Biochemist: The target is an IPExxxVDY family protein from Chitinophagia, and the binder is an antibody Fv.

Target sequence: MSGKLILDQDAINENDFEGSRILGISAPIKNYQFCILLNQYMGFEFRFNPDHEIALKRKNRTYYFSMYEGTEPTTSIQHFVYHNQFDGEYLLPELKHMDFIWWIRGEWIEDEKVNDILQTVRDIKGVQMVAELTPDQIKNKGHLIFE

Starting Fv: VH: EVQLVQSGAEVKKPGASVKVSCKASGYDFTKRNIYWVRQAPGQGLEWIGEIVAIDGDTNFNEKFKSRATLTVDTSTSTAYLELSSLRSEDTAVYYCARDKSFNYWGQGTLVTVSS VL: DIQMTQSPSSLSASVGDRVTITCKASQNIYNELAWFQQKPGKAPKGLIYSASTLLSGVPSRFSGSGSGTDFTLTISSLQPEDFATYYCQQPYSSDRTFGQGTKVEIK

Folding the sequences together gives this model.
């Protein structure tokens, strides 16, 4: 029913994710608790943004997925952390084993910075796995776009 | 360069306690956890527990939970393992390591428990 | 508890040989597997984390593969300094468990 939107969405998704880094985290931790731990370790001041919840329609119901925004005091890099499930549905269904998705958006994101984030997150109590995800390999990455 | 330097060898009697230190350098001590592992003579590796350097929270192998104490001193970038109620089977080399994949290791501290 | 089983327990090999060591987890640990090298009287040295990522300074003749429950460490062309005991370890669960080790000896 939305074949033309699918084509346009693919082009839009590629532009929005250029230069981006995406992480997947497997951790059996509640979303608020995970963001508290991220703030403790990282200092990005992640906060829940109720105006930017992600809405996805499935059949005759709308599912809402929480998103947390973090900032850096000295860069223009944006940080968005999503809880990947709500009430039995997934924001990114191809990544059901990931509890959280972290979109790092910016023009220049150094590999050393991403590696430092990965190693720090790996040490967070309750984190089982963290991996960098290639945006081109995420079929539904358009679900991460909230504006 | 990441370095973990441990305190020297110890000889203890059964029932005593031992405290092993691990001084870290070459990185921001509060950004990474310290893990403790031991190796009995001729045996494999055994995880003891770990400590979060920034707040002192811990996680233990259940086998050691009642006898092991982990602490940190962030002002000296030093982690400590204290093991109490020592038995002869606690004779081992005790290692500290950084990262949950144990990417960097201390040189080891031999603890000998004998009558 | 996640049990880690290495095979073989020991092997004899010559310089230049291709050496393969396996590690099996008792449950799915995805890619969360590390490999270490330990020479007699020395501390372990990290080789690989996340199944296949080489640590800085590790020679390219070392490689890791696998996911899920079955993992492999390969040394493509064995060198004199590679005679050691090798361990796998899983950091996936809150209990950090090790394989029993594989001793690689000179034939």

Where does the Fv sit?

Structural biologist: It covers a helical face bearing target Gln40, Tyr41, Asp116, Gln119, Arg122 and Asp123, and extends to loop residues His97 and Lys125 and a strand carrying Gln128 and Met129. All structures and binding effects here are computed, not measured. Numbering runs sequentially along each chain. Binder residues are marked heavy or light, and the rest are the target's.

Biochemist: How does heavy Asn33Asp with light Ser50His alter the interaction?

Structural biologist: The predicted interaction is greatly diminished. Heavy Asn33, in CDR-H1, hydrogen-bonds with Asp123, and light Ser50, in CDR-L2, with Arg122. The variant has no reliable pose, so I can only infer that the new carboxylate repels Asp123 or that histidine crowds Arg122.

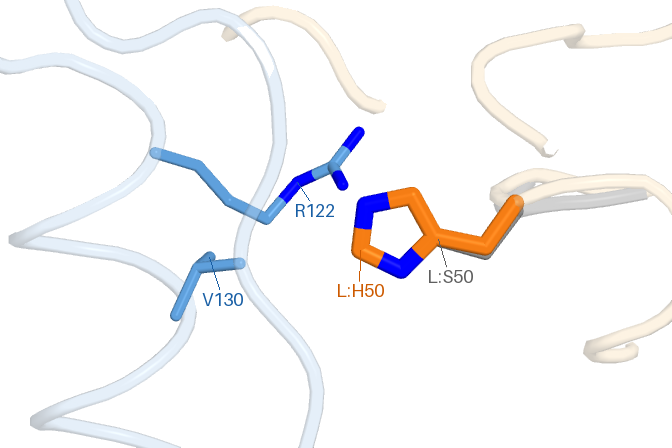
Light Ser50His is overlaid on the earlier pose, with the old side chain gray, the new one orange, and target Arg122 and Val130 blue. Dashes in these pictures mark polar contacts in a single prediction; only those that persist from model to model count as bonds in the text.

Biochemist: What do heavy Asp57Lys and light Tyr30Thr together do to affinity?

Structural biologist: They sharply lower predicted affinity, and the Fv cannot be placed with confidence. Heavy Asp57, in CDR-H2, forms a salt bridge with Lys125, so lysine there would pair like charges. Light Tyr30, in CDR-L1, rests against His97 and Met129, a surface threonine may be too small to cover. Either swap could be responsible.

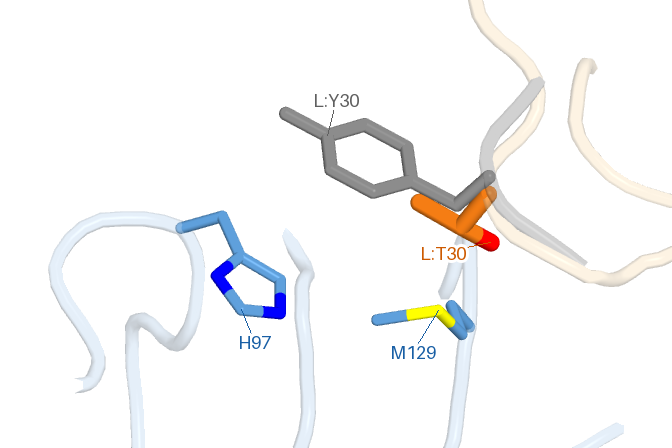
Light Tyr30Thr is overlaid on the earlier pose beside target His97 and Met129.

Biochemist: Does heavy Ser101Tyr give the target a stronger partner than the running best?

Structural biologist: No, a weaker one is predicted. This CDR-H3 serine hydrogen-bonds to Arg122, whereas tyrosine only leans against it. A large ring seems a poor exchange for a small hydroxyl side chain here.

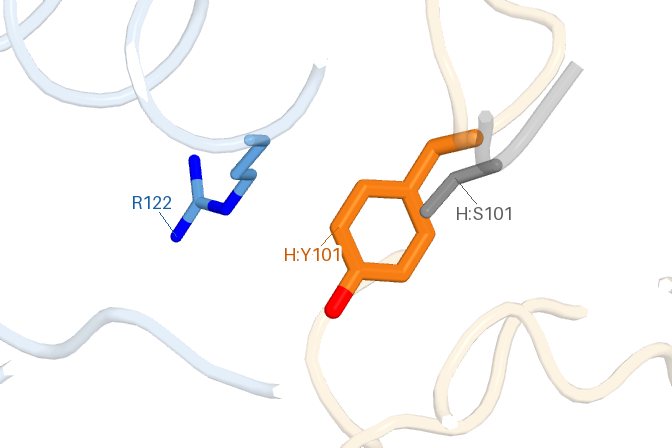
Heavy Ser101Tyr is shown with target Arg122.

Biochemist: Is light Tyr49Asn something I'd regret ordering?

Structural biologist: Not really; predicted binding is about unchanged. This framework tyrosine hydrogen-bonds to Gln119, which the shorter asparagine hardly reaches. The bond from heavy Ser101 to Arg122 also goes, suggesting that neither bond is essential. The starting design remains the running best.

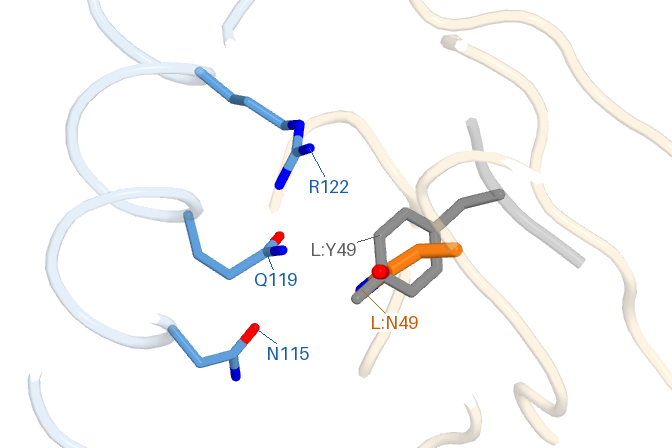
Light Tyr49Asn is shown with target Asn115, Gln119 and Arg122.

Biochemist: How does the interaction respond to heavy Asn59Tyr and Asn103Ser plus light Asn31Ile and Glu32Met?

Structural biologist: It is predicted to be much diminished, with no dependable pose. The three asparagines only graze the target, but light Glu32, in CDR-L1, forms a salt bridge with Arg122 and lies against Met129. Methionine cannot supply that charge, which makes it my main suspect, though the four swaps are not tested separately.

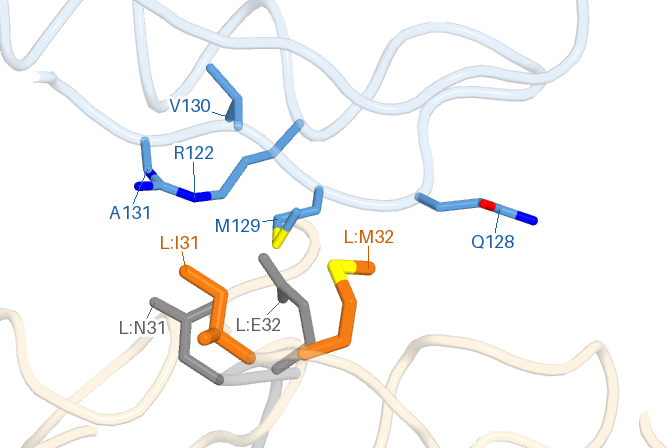
Light Glu32Met and Asn31Ile are shown with target Arg122 and Gln128 through Ala131.

Biochemist: What happens to affinity with heavy Asn33Asp, Thr58Pro, Lys100Ser and Ser101Leu?

Structural biologist: Predicted affinity drops steeply, and no convincing complex forms. Heavy Lys100, in CDR-H3, lies along Arg122 and hydrogen-bonds to the backbone of Val127 and Gln128, a reach serine lacks. Proline could distort the heavy Thr58 backbone that bonds to Lys125, leucine removes the heavy Ser101 hydroxyl, and aspartate would again face Asp123. Any of these may contribute.

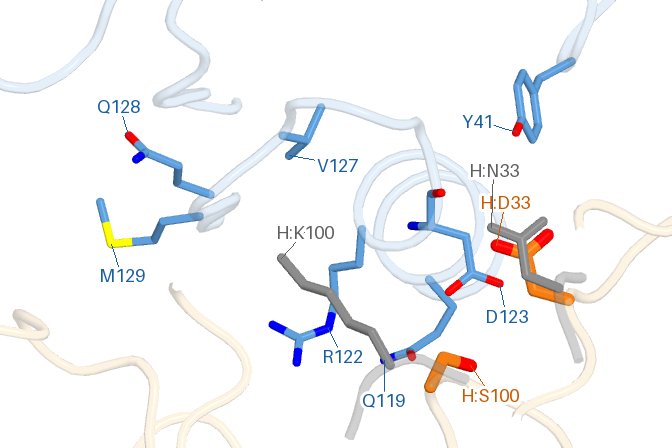
Heavy Lys100Ser and Asn33Asp are overlaid on the earlier pose near target Arg122, Asp123, Val127 and Gln128.

Biochemist: Does light Tyr30Trp with light Ser94Asp make a stronger partner?

Structural biologist: Yes, a stronger one by prediction, and it becomes the running best. Tryptophan keeps the packing against His97 and Met129, and its broader ring may cover them better. Light position 94, in CDR-L3, makes no lasting contact before or after, though that doesn't rule out a contribution.

Elsewhere, heavy Arg32 gains a hydrogen bond to the Asp116 backbone and contact with Thr120, and light Tyr49 bonds to Asn115. Heavy Thr58 loses its bond to Lys125, and heavy Ser101 its bond to Arg122.

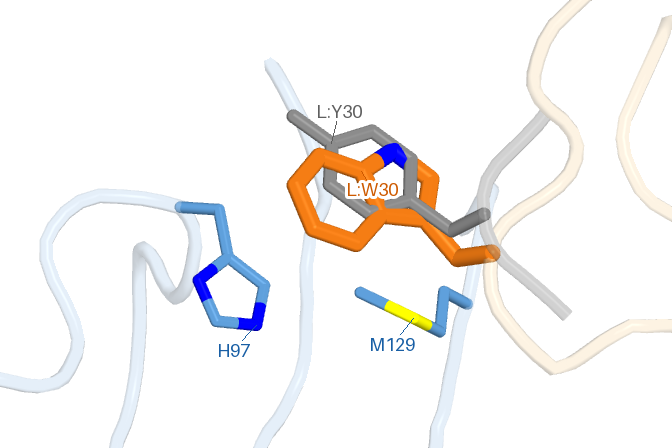
Light Tyr30Trp is shown with target His97 and Met129.

Biochemist: Would I regret adding heavy Arg32Lys and Asn33Ile to that?

Structural biologist: Probably; predicted binding gets far worse, and the pose is uncertain. Heavy Arg32, in CDR-H1, forms a salt bridge with Asp116 and hydrogen-bonds to its backbone and to Thr120. Lysine keeps the charge but lacks arginine's broad array of donors. Isoleucine removes the amide of heavy Asn33, which now bonds with Tyr41 as well as Asp123. Together they probably unravel a polar network.

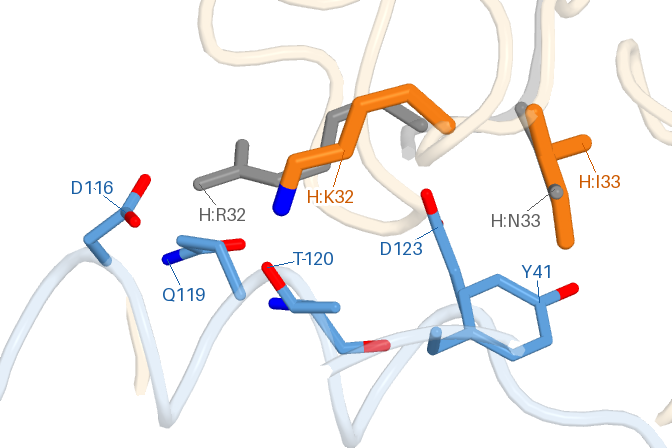
Heavy Arg32Lys and Asn33Ile are overlaid on the earlier pose near target Tyr41, Asp116, Thr120 and Asp123.

Biochemist: How do heavy Tyr35Trp and Ile54Leu alter the interaction?

Structural biologist: The modelled interaction is greatly diminished, leaving no trustworthy pose. Heavy Tyr35, in CDR-H1, hydrogen-bonds to Asp123, and tryptophan is bulkier and has no hydroxyl. Heavy Ile54, in CDR-H2, sits against Gln40, where leucine's different branching might fit less well. I suspect the tyrosine more, but cannot separate them.

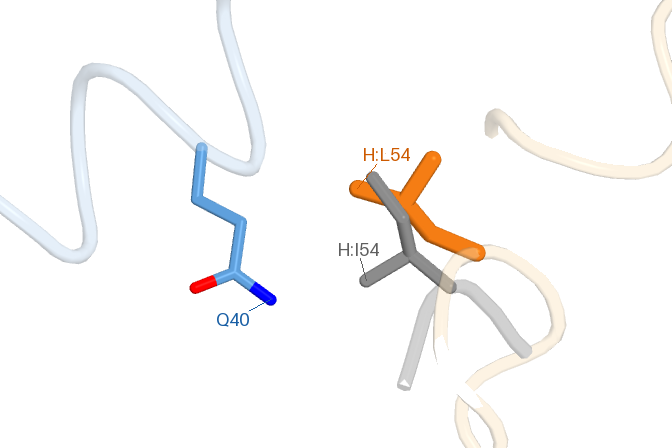
Heavy Ile54Leu is overlaid on the earlier pose beside target Gln40.

Biochemist: Tell me what heavy Asp57Glu does to affinity.

Structural biologist: It leaves predicted affinity about unchanged, so aspartate stays. The longer glutamate loses the salt bridge with Lys125 and finds no steady replacement. That bridge apparently contributes little, as is common for charge pairs exposed to water.

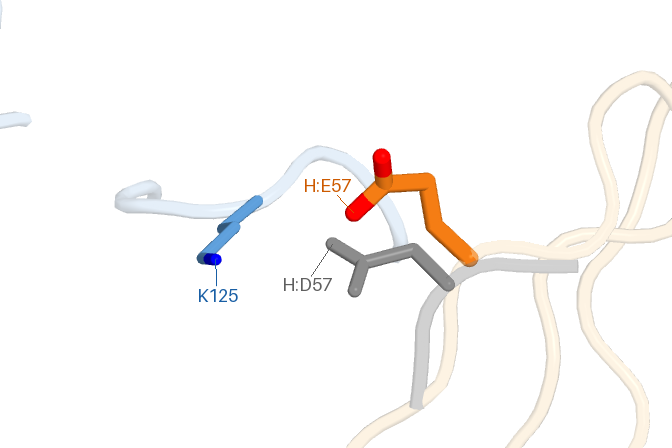
Heavy Asp57Glu is shown with target Lys125.

Biochemist: Does heavy Ser101Thr give the target a stronger partner?

Structural biologist: Yes, a stronger one is predicted, and the swap joins the running best. By this stage the serine only brushes Gln119 and Arg122. Threonine hydrogen-bonds to the first and packs against the second, so one extra methyl seems to improve the fit without tyrosine's bulk.

A close approach between the like charges of heavy Asp99 and target Asp123 also disappears, as do hydrogen bonds from the heavy Lys100 backbone to Asp123 and from heavy Asn103 to Gln119.

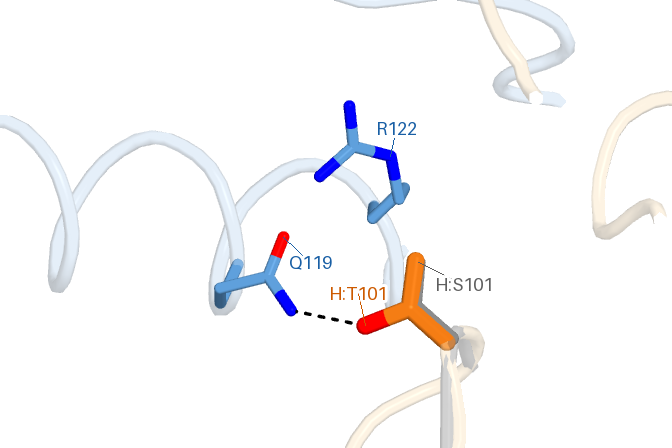
Heavy Ser101Thr is shown with target Gln119 and Arg122.

Biochemist: Would I regret ordering heavy Lys31Arg?

Structural biologist: Not really; computed binding is much the same, and lysine stays. In the running best this CDR-H1 lysine rests on Tyr41, while arginine skims Tyr41, Met42, Gly43 and Thr120. Its larger head group seems to find no firm partner.

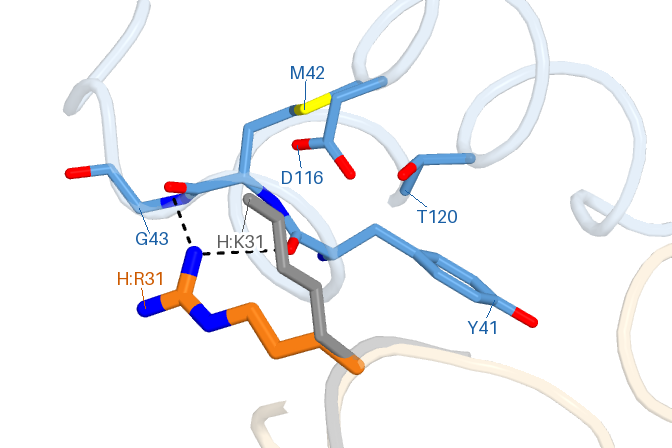
Heavy Lys31Arg is shown with target Tyr41, Met42, Gly43, Asp116 and Thr120.

Biochemist: How does heavy Arg32Trp with heavy Asn33Asp change the interaction?

Structural biologist: It is severely diminished in the prediction, with no settled pose. Tryptophan cannot replace arginine's salt bridge with Asp116, and aspartate would put an acid where asparagine bonds with Asp123. Both plausibly clash with this acidic patch. Every variant containing heavy Asn33Asp fares badly, though none carries it alone.

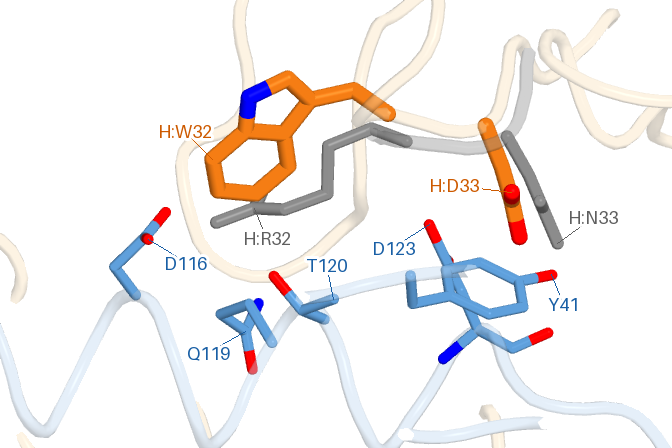
Heavy Arg32Trp and Asn33Asp are overlaid on the earlier pose near target Tyr41, Asp116, Thr120 and Asp123.

Biochemist: What do heavy Val52Ala, Ile54Val and Asp55Asn with light Pro91Ala do to affinity?

Structural biologist: They raise predicted affinity, and all four are kept. In CDR-H2, heavy Val54 nestles against both Gln40 and Tyr41, where isoleucine packs only against Gln40. Heavy Asn55 preserves the hydrogen bond to Gln40 without a charge. Heavy Ala52 and light Ala91, like the residues they replace, make only glancing contact, with Tyr41 and Gln128 respectively.

Smaller side chains may let CDR-H2 settle better, but no single swap can take the credit. The heavy Lys100 backbone regains its bond to Asp123, yet heavy Asp99 moves near that acid again and heavy Asp57 loses its salt bridge, so the contacts only partly explain the gain.

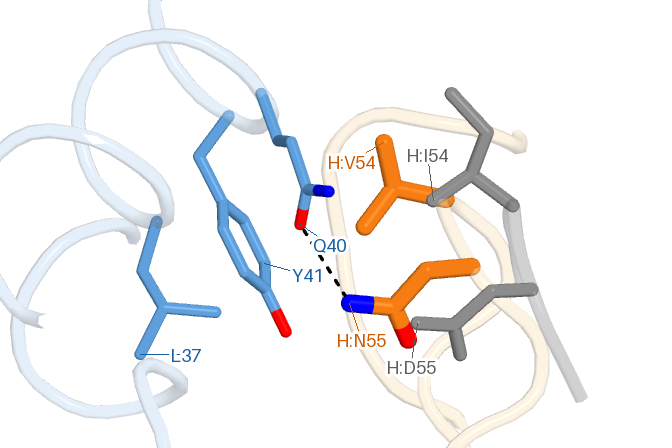
Heavy Ile54Val and Asp55Asn are shown with target Leu37, Gln40 and Tyr41.

Biochemist: Which design comes out best overall?

Structural biologist: That one, with a confidently modelled interface and far better predicted binding than the start. It carries heavy Val52Ala, Ile54Val, Asp55Asn and Ser101Thr, and light Tyr30Trp, Pro91Ala and Ser94Asp.

Final Fv: VH: EVQLVQSGAEVKKPGASVKVSCKASGYDFTKRNIYWVRQAPGQGLEWIGEIAAVNGDTNFNEKFKSRATLTVDTSTSTAYLELSSLRSEDTAVYYCARDKTFNYWGQGTLVTVSS VL: DIQMTQSPSSLSASVGDRVTITCKASQNIWNELAWFQQKPGKAPKGLIYSASTLLSGVPSRFSGSGSGTDFTLTISSLQPEDFATYYCQQAYSDDRTFGQGTKVEIK

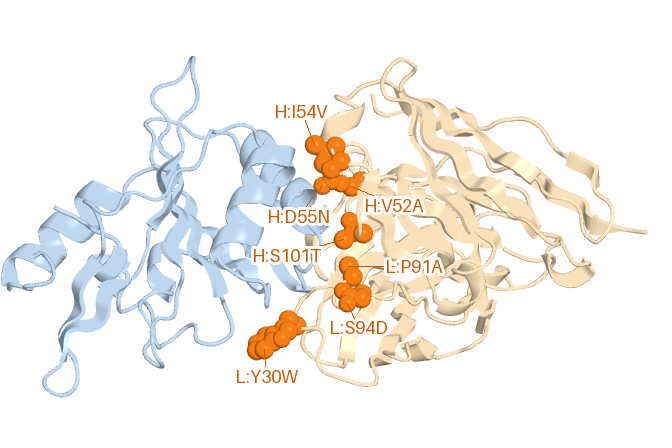
The final complex has the target pale blue and the binder pale orange, with side chains that differ from the start as orange spheres.

Biochemist: So what does this target want from a binder?

Structural biologist: The predictions favor hydrogen-bond donors along its acidic helix: heavy Arg32 at Asp116, and heavy Asn33 and Tyr35 at Asp123. Around Arg122 they favor an acid at light 32, a small hydroxyl at light 50 and a long lysine at heavy 100. That evidence comes from contacts and combined swaps; only threonine at heavy 101, bonding to Gln119, shows a gain in isolation.

They also favor a large aromatic at light 30 over His97 and Met129 and, near Gln40, a compact hydrophobe at heavy 54 with a neutral amide at heavy 55. Heavy 31, heavy 57 and light 49 tolerate some change. The predictions argue against an acid or hydrophobe at heavy 33, bulk at heavy 101, and replacing heavy Arg32, heavy Tyr35 or light Glu32.